The target was a DUF7344 domain-containing protein from Haloarcula sp. Atlit-7R, possibly just one domain of it: MTNRSAFPELSDTEYHSLLSSKRRRATLVALADQEHPVDLTDLAVAVGAHETNTPASEVAVDDLVVLSLHHHHLPKMNDLGVLDYDPKTKRVR

The starting binder was a nanobody of 115 residues: QVQLQESGGGLVQAGGSLRLSCAASGSVSSRYFITWYRQAPGKQREWVATMLSDDLLDYASSVEGRFTLSRDNAKNTVYLQMNSLKPEDTAVYYCNLFQGRDFYWGQGTQVTVSS

Modelled complex:
């Protein structure tokens, strides 16, 4: 019996692509500490907090972080299968 | 399903050391990410350290230089070596494993650092 959903593994190329971005690495860390589904804005605050080593309660929404997550990183991570991002609702499942 | 068990916590005097273990069992992938968090009573859970690969390790500034991650892939176990412990390190330490689209949490291990 094979169950690919229980052992979803990235290829070597996909693995290195995922981890090549500091923003995507920060996103992986931030997602573990969030209630899912996560709003893009809340995720951007958590990512910014991690990247600056600052408590999330002290981090303002950074439009550049939001835009890069929405247009680049979350769609890429969704295509790699490590998360589900809905660009219409702007939520990560 | 993956189950995580933290161990290695305890009571230690300031300046002392502890080594925490996060042992994963069940359907563990060859590619998983481990993050340590800690939570003191009445505080928000705080990120401590992440191992994305053997060469991609990241630490909170409050612990960098004192805490060290390592991994034994044969045992699916990640270690957090905690040196030069301070009373402010007192917390329940949790490991989190991420593989595929799933996050798994252990039940935590208490670390108490007395002055």
């Amino acid at each position: 019996m094979t169950n690919r959903s229980a052992f979803p593994e990235l290829s070597d190329t996909e693995y290195h692509s995922l981890l090549s971005s500091k923003r995507r690495r920060a996103t992986l860390v931030a997602l573990a500490d969030q209630e899912h589904p996560v709003d893009l804005t809340d995720l951007a605050v958590a990512v910014g907090a991690h990247e600056t080593n600052t408590p999330a309660s002290e981090v303002a929404v950074d439009d550049l972080v939001v835009l890069s997550l929405h247009h680049h990183h979350l769609p890429k991570m969704n295509d790699l299968g490590v998360l589900d991002y809905d660009p219409k609702t702007k939520r990560v499942r | 399903q993956v189950q995580l068990q933290e161990s290695g916590g305890g009571l230690v005097q300031a300046g002392g050391s502890l080594r925490l273990s996060c042992a994963a069992s069940g359907s563990v992938s060859s590619r998983y990410f481990i993050t340590w968090y800690r939570q003191a009573p009445g505080k928000q859970r705080e990120w401590v350290a992440t191992m994305l690969s053997d060469d991609l390790l990241d630490y909170a500034s409050s612990v960098e230089g004192r805490f060290t991650l390592s991994r034994d892939n044969a045992k699916n176990t990640v270690y957090l070596q905690m040196n030069s412990l301070k009373p402010e390190d007192t917390a329940v330490y949790y490991c989190n494993l991420f593989q595929g689209r799933d996050f798994y949490w252990g039940q935590g291990t208490q670390v108490t650092v007395s002055s």

The site was largely helical, with the target's hydrophobic Y15, L19, L28, V29, L31 and A32 lying among its charged D12, R25 and D33. Loop residues such as E9 and V82, and D84 on a strand, extended it. The nanobody met this surface with its three CDR loops and part of its framework. Numbering here is sequential along each chain, without an antibody scheme.

All structures and effects on binding below are predictions, presumably reasonable but never measured. Each round made replacements in the binder and was compared with the baseline, the best design up to that point.

Round 1 tried G100I+R101N in CDR3. G100 had grazed the target's P8 and V82, while R101 had lain along its G81, V82 and L83 and formed a salt bridge with its D84. The modelled interface was essentially unchanged. I100 reached the target's L10, and N101 hydrogen-bonded to its D84 and V82 backbone, perhaps offsetting the lost salt bridge.

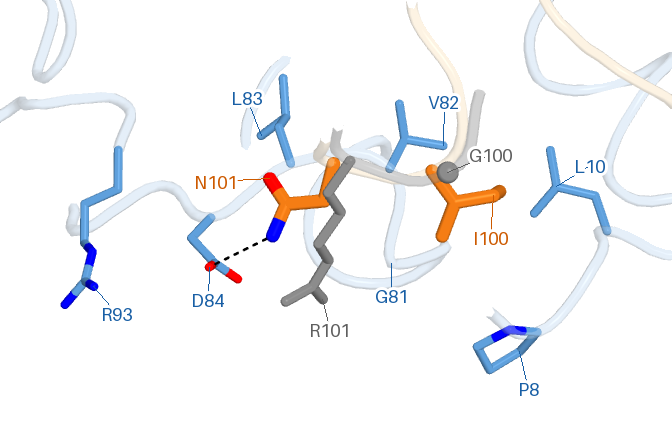
G100I+R101N near the target's L10, V82 and D84, with old side chains in gray, new ones in orange and target residues in blue. Only one of the repeated predictions is pictured each time, with dashes for its possible hydrogen bonds; only those that persist from model to model count as bonds in the text.

Round 2 made R31D in CDR1, where the arginine had formed a salt bridge with the target's D12 and rested on its Y15. The modelled interface deteriorated sharply, and no reliable pose emerged. Aspartate probably combined two drawbacks: a negative charge facing D12 and a side chain too short to cover Y15.

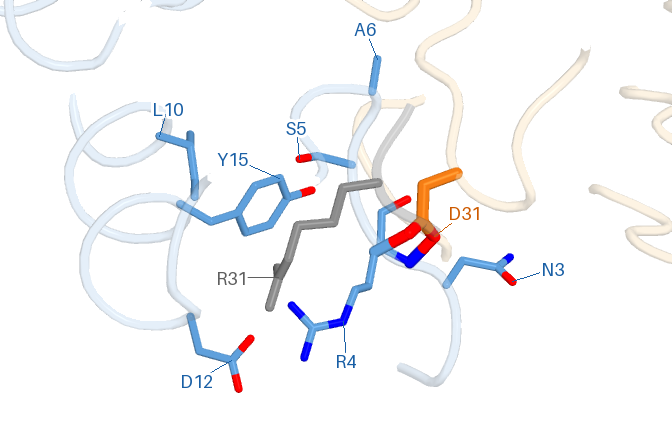
R31D with the target's D12 and Y15.

Round 3 combined R31H+G100R, replacing the partner of the target's D12 and Y15 and the glycine near its P8 and V82. The modelled interface held steady. H31 hydrogen-bonded to D12 and still lay against Y15, while R100 formed a salt bridge with the target's E9. The new contacts apparently balanced the old.

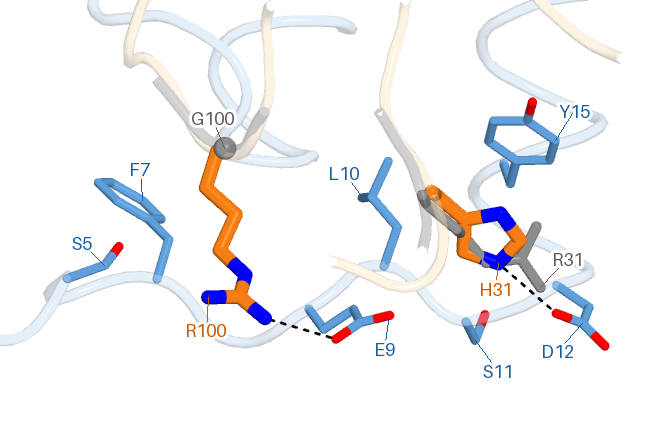
R31H+G100R with the target's E9, D12 and Y15.

Round 4 tested L52N+D58T in CDR2. L52 had nestled against the target's L19 and R25, its backbone hydrogen-bonding to the target's Y15, and D58 had only brushed the target's H50. The modelled interface deteriorated badly, leaving no trustworthy pose. A polar amide in a hydrophobic contact was a plausible cause, though D58T could have contributed.

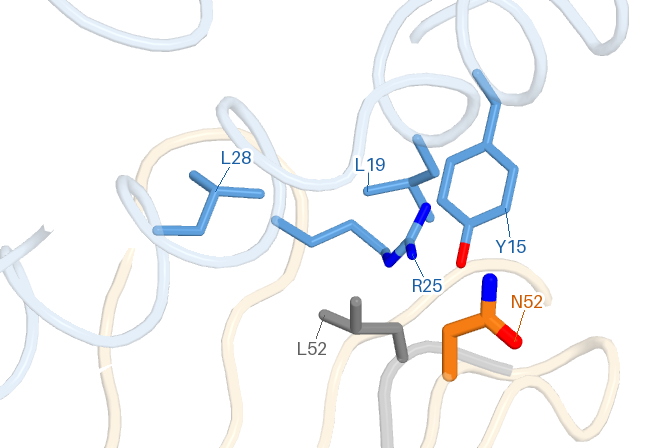
L52N with the target's Y15, L19, R25 and L28.

In round 5, F33P replaced a CDR1 ring that had sat against the target's Y15, L18, L19 and L28. A large deterioration of the modelled interface followed, with no dependable pose. Proline restricts the backbone and lacks an amide hydrogen, so it may have distorted the binder here.

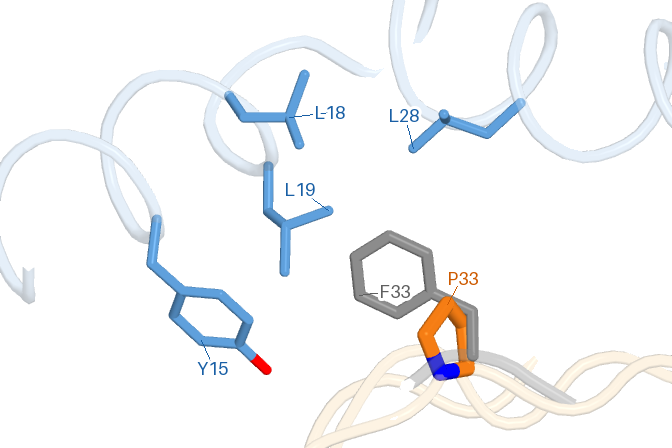
F33P, laid onto the earlier design's pose, with the target's Y15, L18, L19 and L28.

Round 6 introduced S30Y, where the serine had hydrogen-bonded to the target's E9. The modelled interface stayed about the same. Y30 found no lasting partner, suggesting that the serine's bond had contributed little.

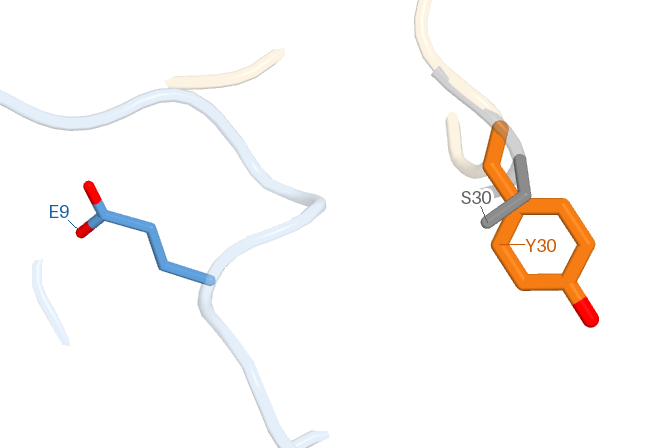
S30Y with the target's E9.

Round 7 paired S30Y+R101Y, replacing the serine by the target's E9 and the arginine that had stretched along its G81 to D84. The modelled interface deteriorated greatly, and the pose became uncertain. Since S30Y alone had been neutral, suspicion fell on R101Y. A bulky, rigid ring may have fitted poorly where arginine and asparagine had both reached D84.

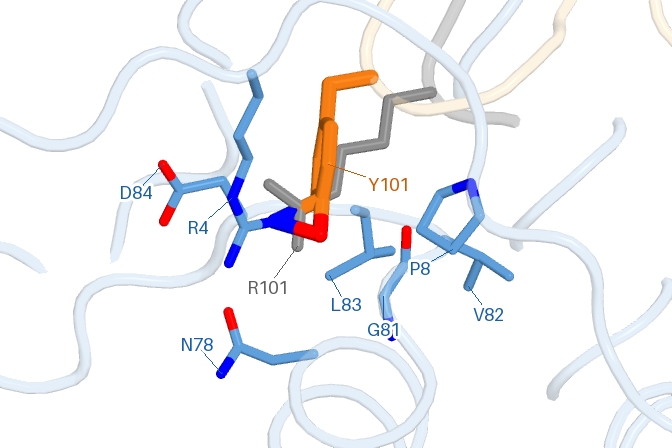
R101Y with the target's G81, V82, L83 and D84.

Round 8 tried R31Y at the contact with the target's D12 and Y15. The modelled interface neither improved nor deteriorated appreciably. Y31 hydrogen-bonded to D12 and leaned on Y15, and the binder's Y37 gained a hydrogen bond to the backbone of the target's D33. A positive charge at 31 thus seemed optional.

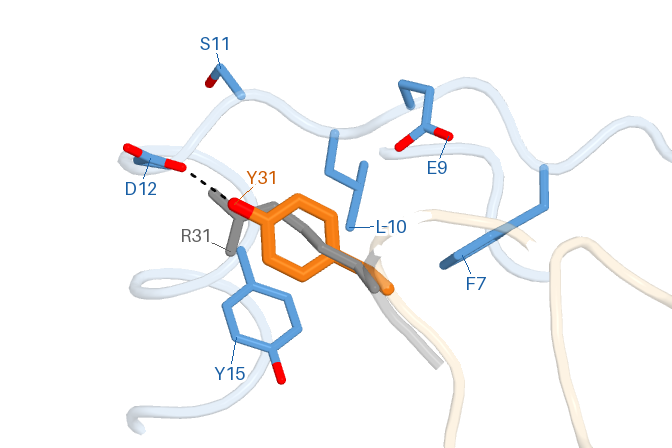
R31Y with the target's D12 and Y15.

Round 9 made V28I+R31S. The binder's V28 had had no consistent partner, whereas R31 had held the target's D12 and Y15. The modelled interface deteriorated, and no pose could be trusted. Serine was probably too short to serve both partners, although V28I was never tested alone.

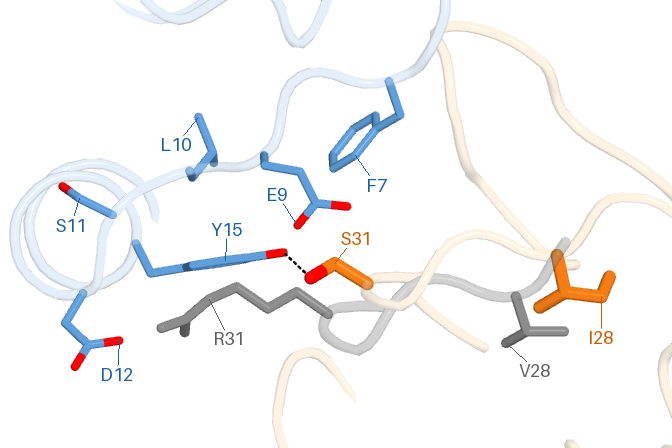
V28I+R31S with the target's D12 and Y15.

Round 10 applied F33I to the ring lying against the target's Y15, L18, L19 and L28. The modelled interface improved, and this variant became the first new baseline. I33 only skimmed Y15 and L28, so the contacts did not explain the gain. A smaller hydrophobic side chain may have let its neighbours settle better.

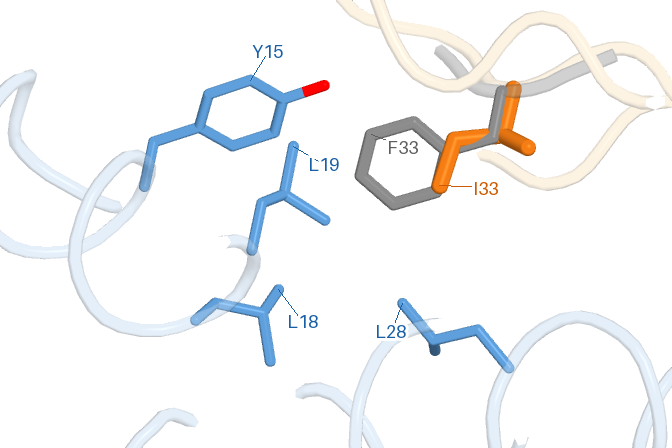
F33I with the target's Y15, L18, L19 and L28.

Round 11 tested R31V, again where arginine had engaged the target's D12 and Y15. The modelled interface deteriorated, so R31 stayed. V31 still touched Y15 but offered D12 nothing, suggesting that hydrophobic contact alone could not replace the arginine.

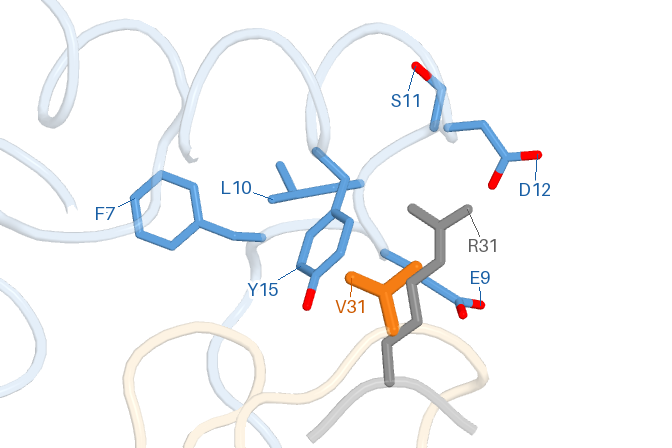
R31V with the target's D12 and Y15.

In round 12, D58E lengthened a side chain that had just grazed the target's R25 and H50. The modelled interface improved, and E58 joined the baseline. It formed a salt bridge with R25, probably because the extra methylene brought its carboxylate within reach. The binder's R31 also gained a hydrogen bond to the backbone of the target's L10.

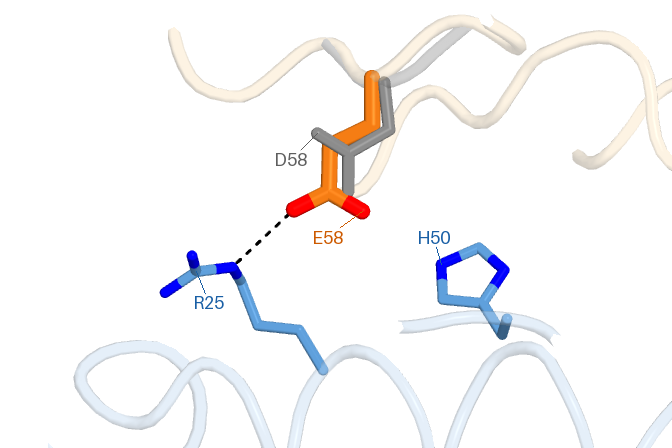
D58E with the target's R25 and H50.

Round 13 combined R31E+L52F. R31 had contacted the target's L10, D12 and Y15, and L52 its Y15, L19 and R25. The modelled interface improved greatly, and both replacements were carried forward. F52 kept the leucine's contacts and added the target's V29, while E31 stayed on Y15 but put a like charge near D12. Elsewhere, the binder's L56 lost the target's L19, and its F103 lost the target's H36. Fuller packing by F52 may have outweighed the repulsion, with glutamate's length making it more tolerable than aspartate, but neither replacement was isolated.

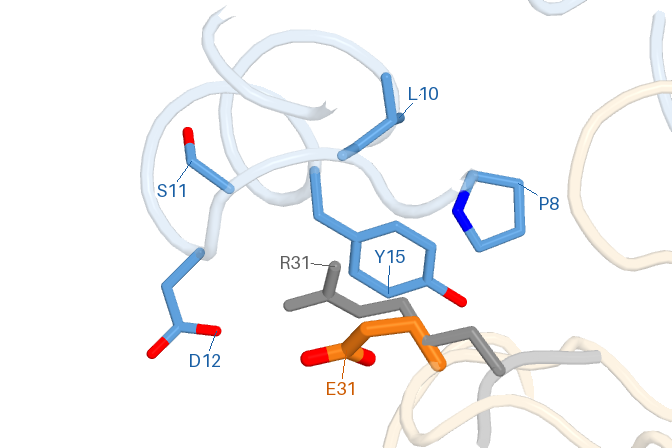
R31E with the target's L10, D12 and Y15.

Round 14 made E31H+G100R. E31 had lain on the target's Y15 and close to its D12, and G100 had brushed its V82. The modelled interface improved, and the pair entered the baseline. H31 hydrogen-bonded to D12 and pressed against both D12 and Y15, while R100 only lightly touched the target's E9, G81 and V82. These same residues had brought no gain in round 3, when histidine displaced arginine, so relief of charge repulsion was a likely reason, though R100 may have helped.

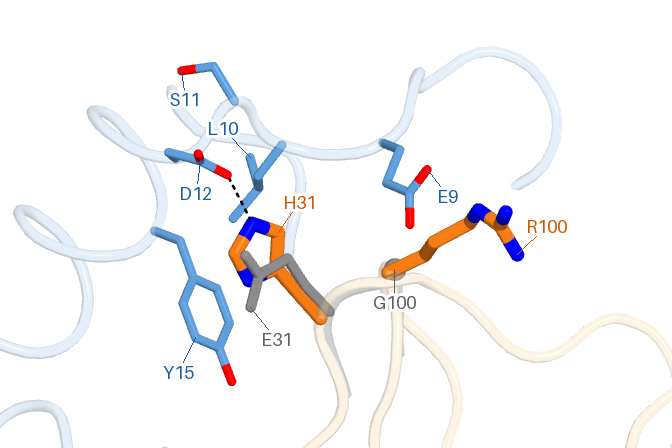
E31H+G100R with the target's E9, D12 and Y15.

Round 15 tried I34M, at a CDR1 position with no persistent target contact. The modelled interface was about level with the baseline, which kept I34. M34 found no partner either, consistent with a position outside the interface.

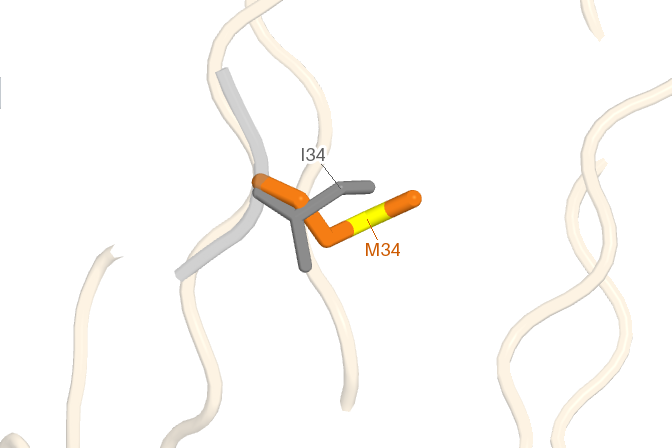
I34M, with no target residue close enough to be drawn.

In round 16, F98L replaced a CDR3 ring that had rested on the target's L28 and V82. The modelled interface deteriorated severely. L98 touched the target's Y15 instead. The binder's R101 lost its salt bridge with the target's D84, and its Y37 no longer lay against the target's D33. New contacts from the binder's R101 and W105, to the target's G81 and A32 respectively, did not compensate. The ring had probably anchored the binder's orientation.

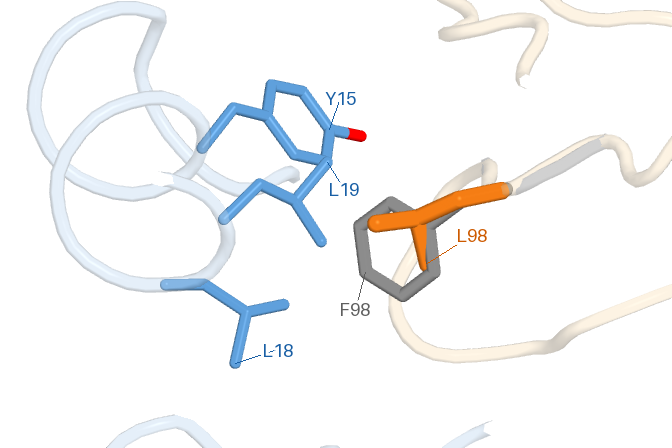
F98L, with the old binder laid onto the new pose, beside the target's Y15, L18 and L19.

Round 17 tested Y32R+F52L. Y32 had skimmed the target's Y15, and F52 had contacted its Y15, L19, R25 and V29. The modelled interface deteriorated by a wide margin. R32 still only grazed Y15, and L52 lost V29, although the binder's H31 gained a hydrogen bond to the backbone of the target's L10. This fitted the idea that the ring at 52 mattered, but Y32R may have shared the responsibility.

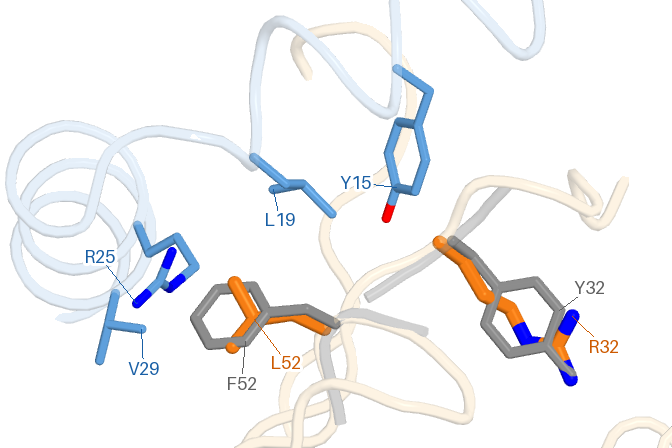
Y32R+F52L with the target's Y15, L19, R25 and V29.

The best design overall came from round 14 and carried R31H+F33I+L52F+D58E+G100R. Its modelled interface was confidently predicted and greatly improved over the start: QVQLQESGGGLVQAGGSLRLSCAASGSVSSHYIITWYRQAPGKQREWVATMFSDDLLEYASSVEGRFTLSRDNAKNTVYLQMNSLKPEDTAVYYCNLFQRRDFYWGQGTQVTVSS

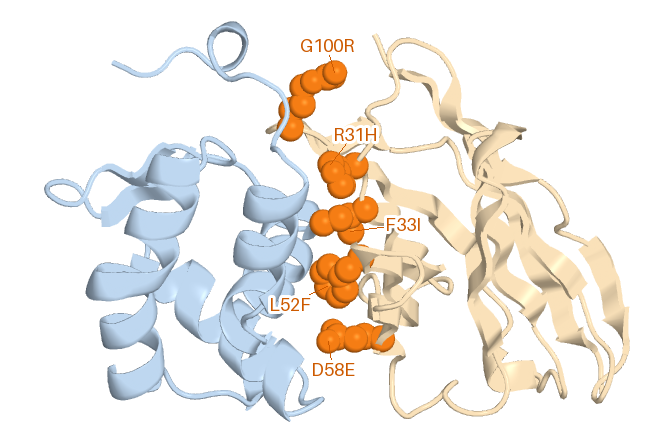
The whole final complex, with the target in pale blue, the binder in pale orange and side chains that differ from the start as orange spheres.

For this target, the predictions favored aromatic rings on the hydrophobic surface: the binder's F98 on the target's L28 and V82 and, less cleanly demonstrated, its F52 on the target's L19, R25 and V29. At binder position 33, isoleucine did better than a ring. The binder's Y37, R45, W47, T50 and F103 covered the target's V29, L31, A32, D33 and H50, but were never varied.

Around that core, the predictions favored polar side chains able to reach the target's charges. Binder position 58 suited a glutamate facing the target's R25. Position 31 suited histidine, arginine or tyrosine, each able to bond to the target's D12 while covering its Y15, and position 101 kept an arginine paired with the target's D84. Binder positions 30, 34 and 100 appeared more forgiving. The replacements to avoid were aspartate or valine at 31, proline at 33 and leucine at 98. On evidence from paired replacements only, serine at 31, asparagine or a return to leucine at 52, and tyrosine at 101 also looked unfavorable.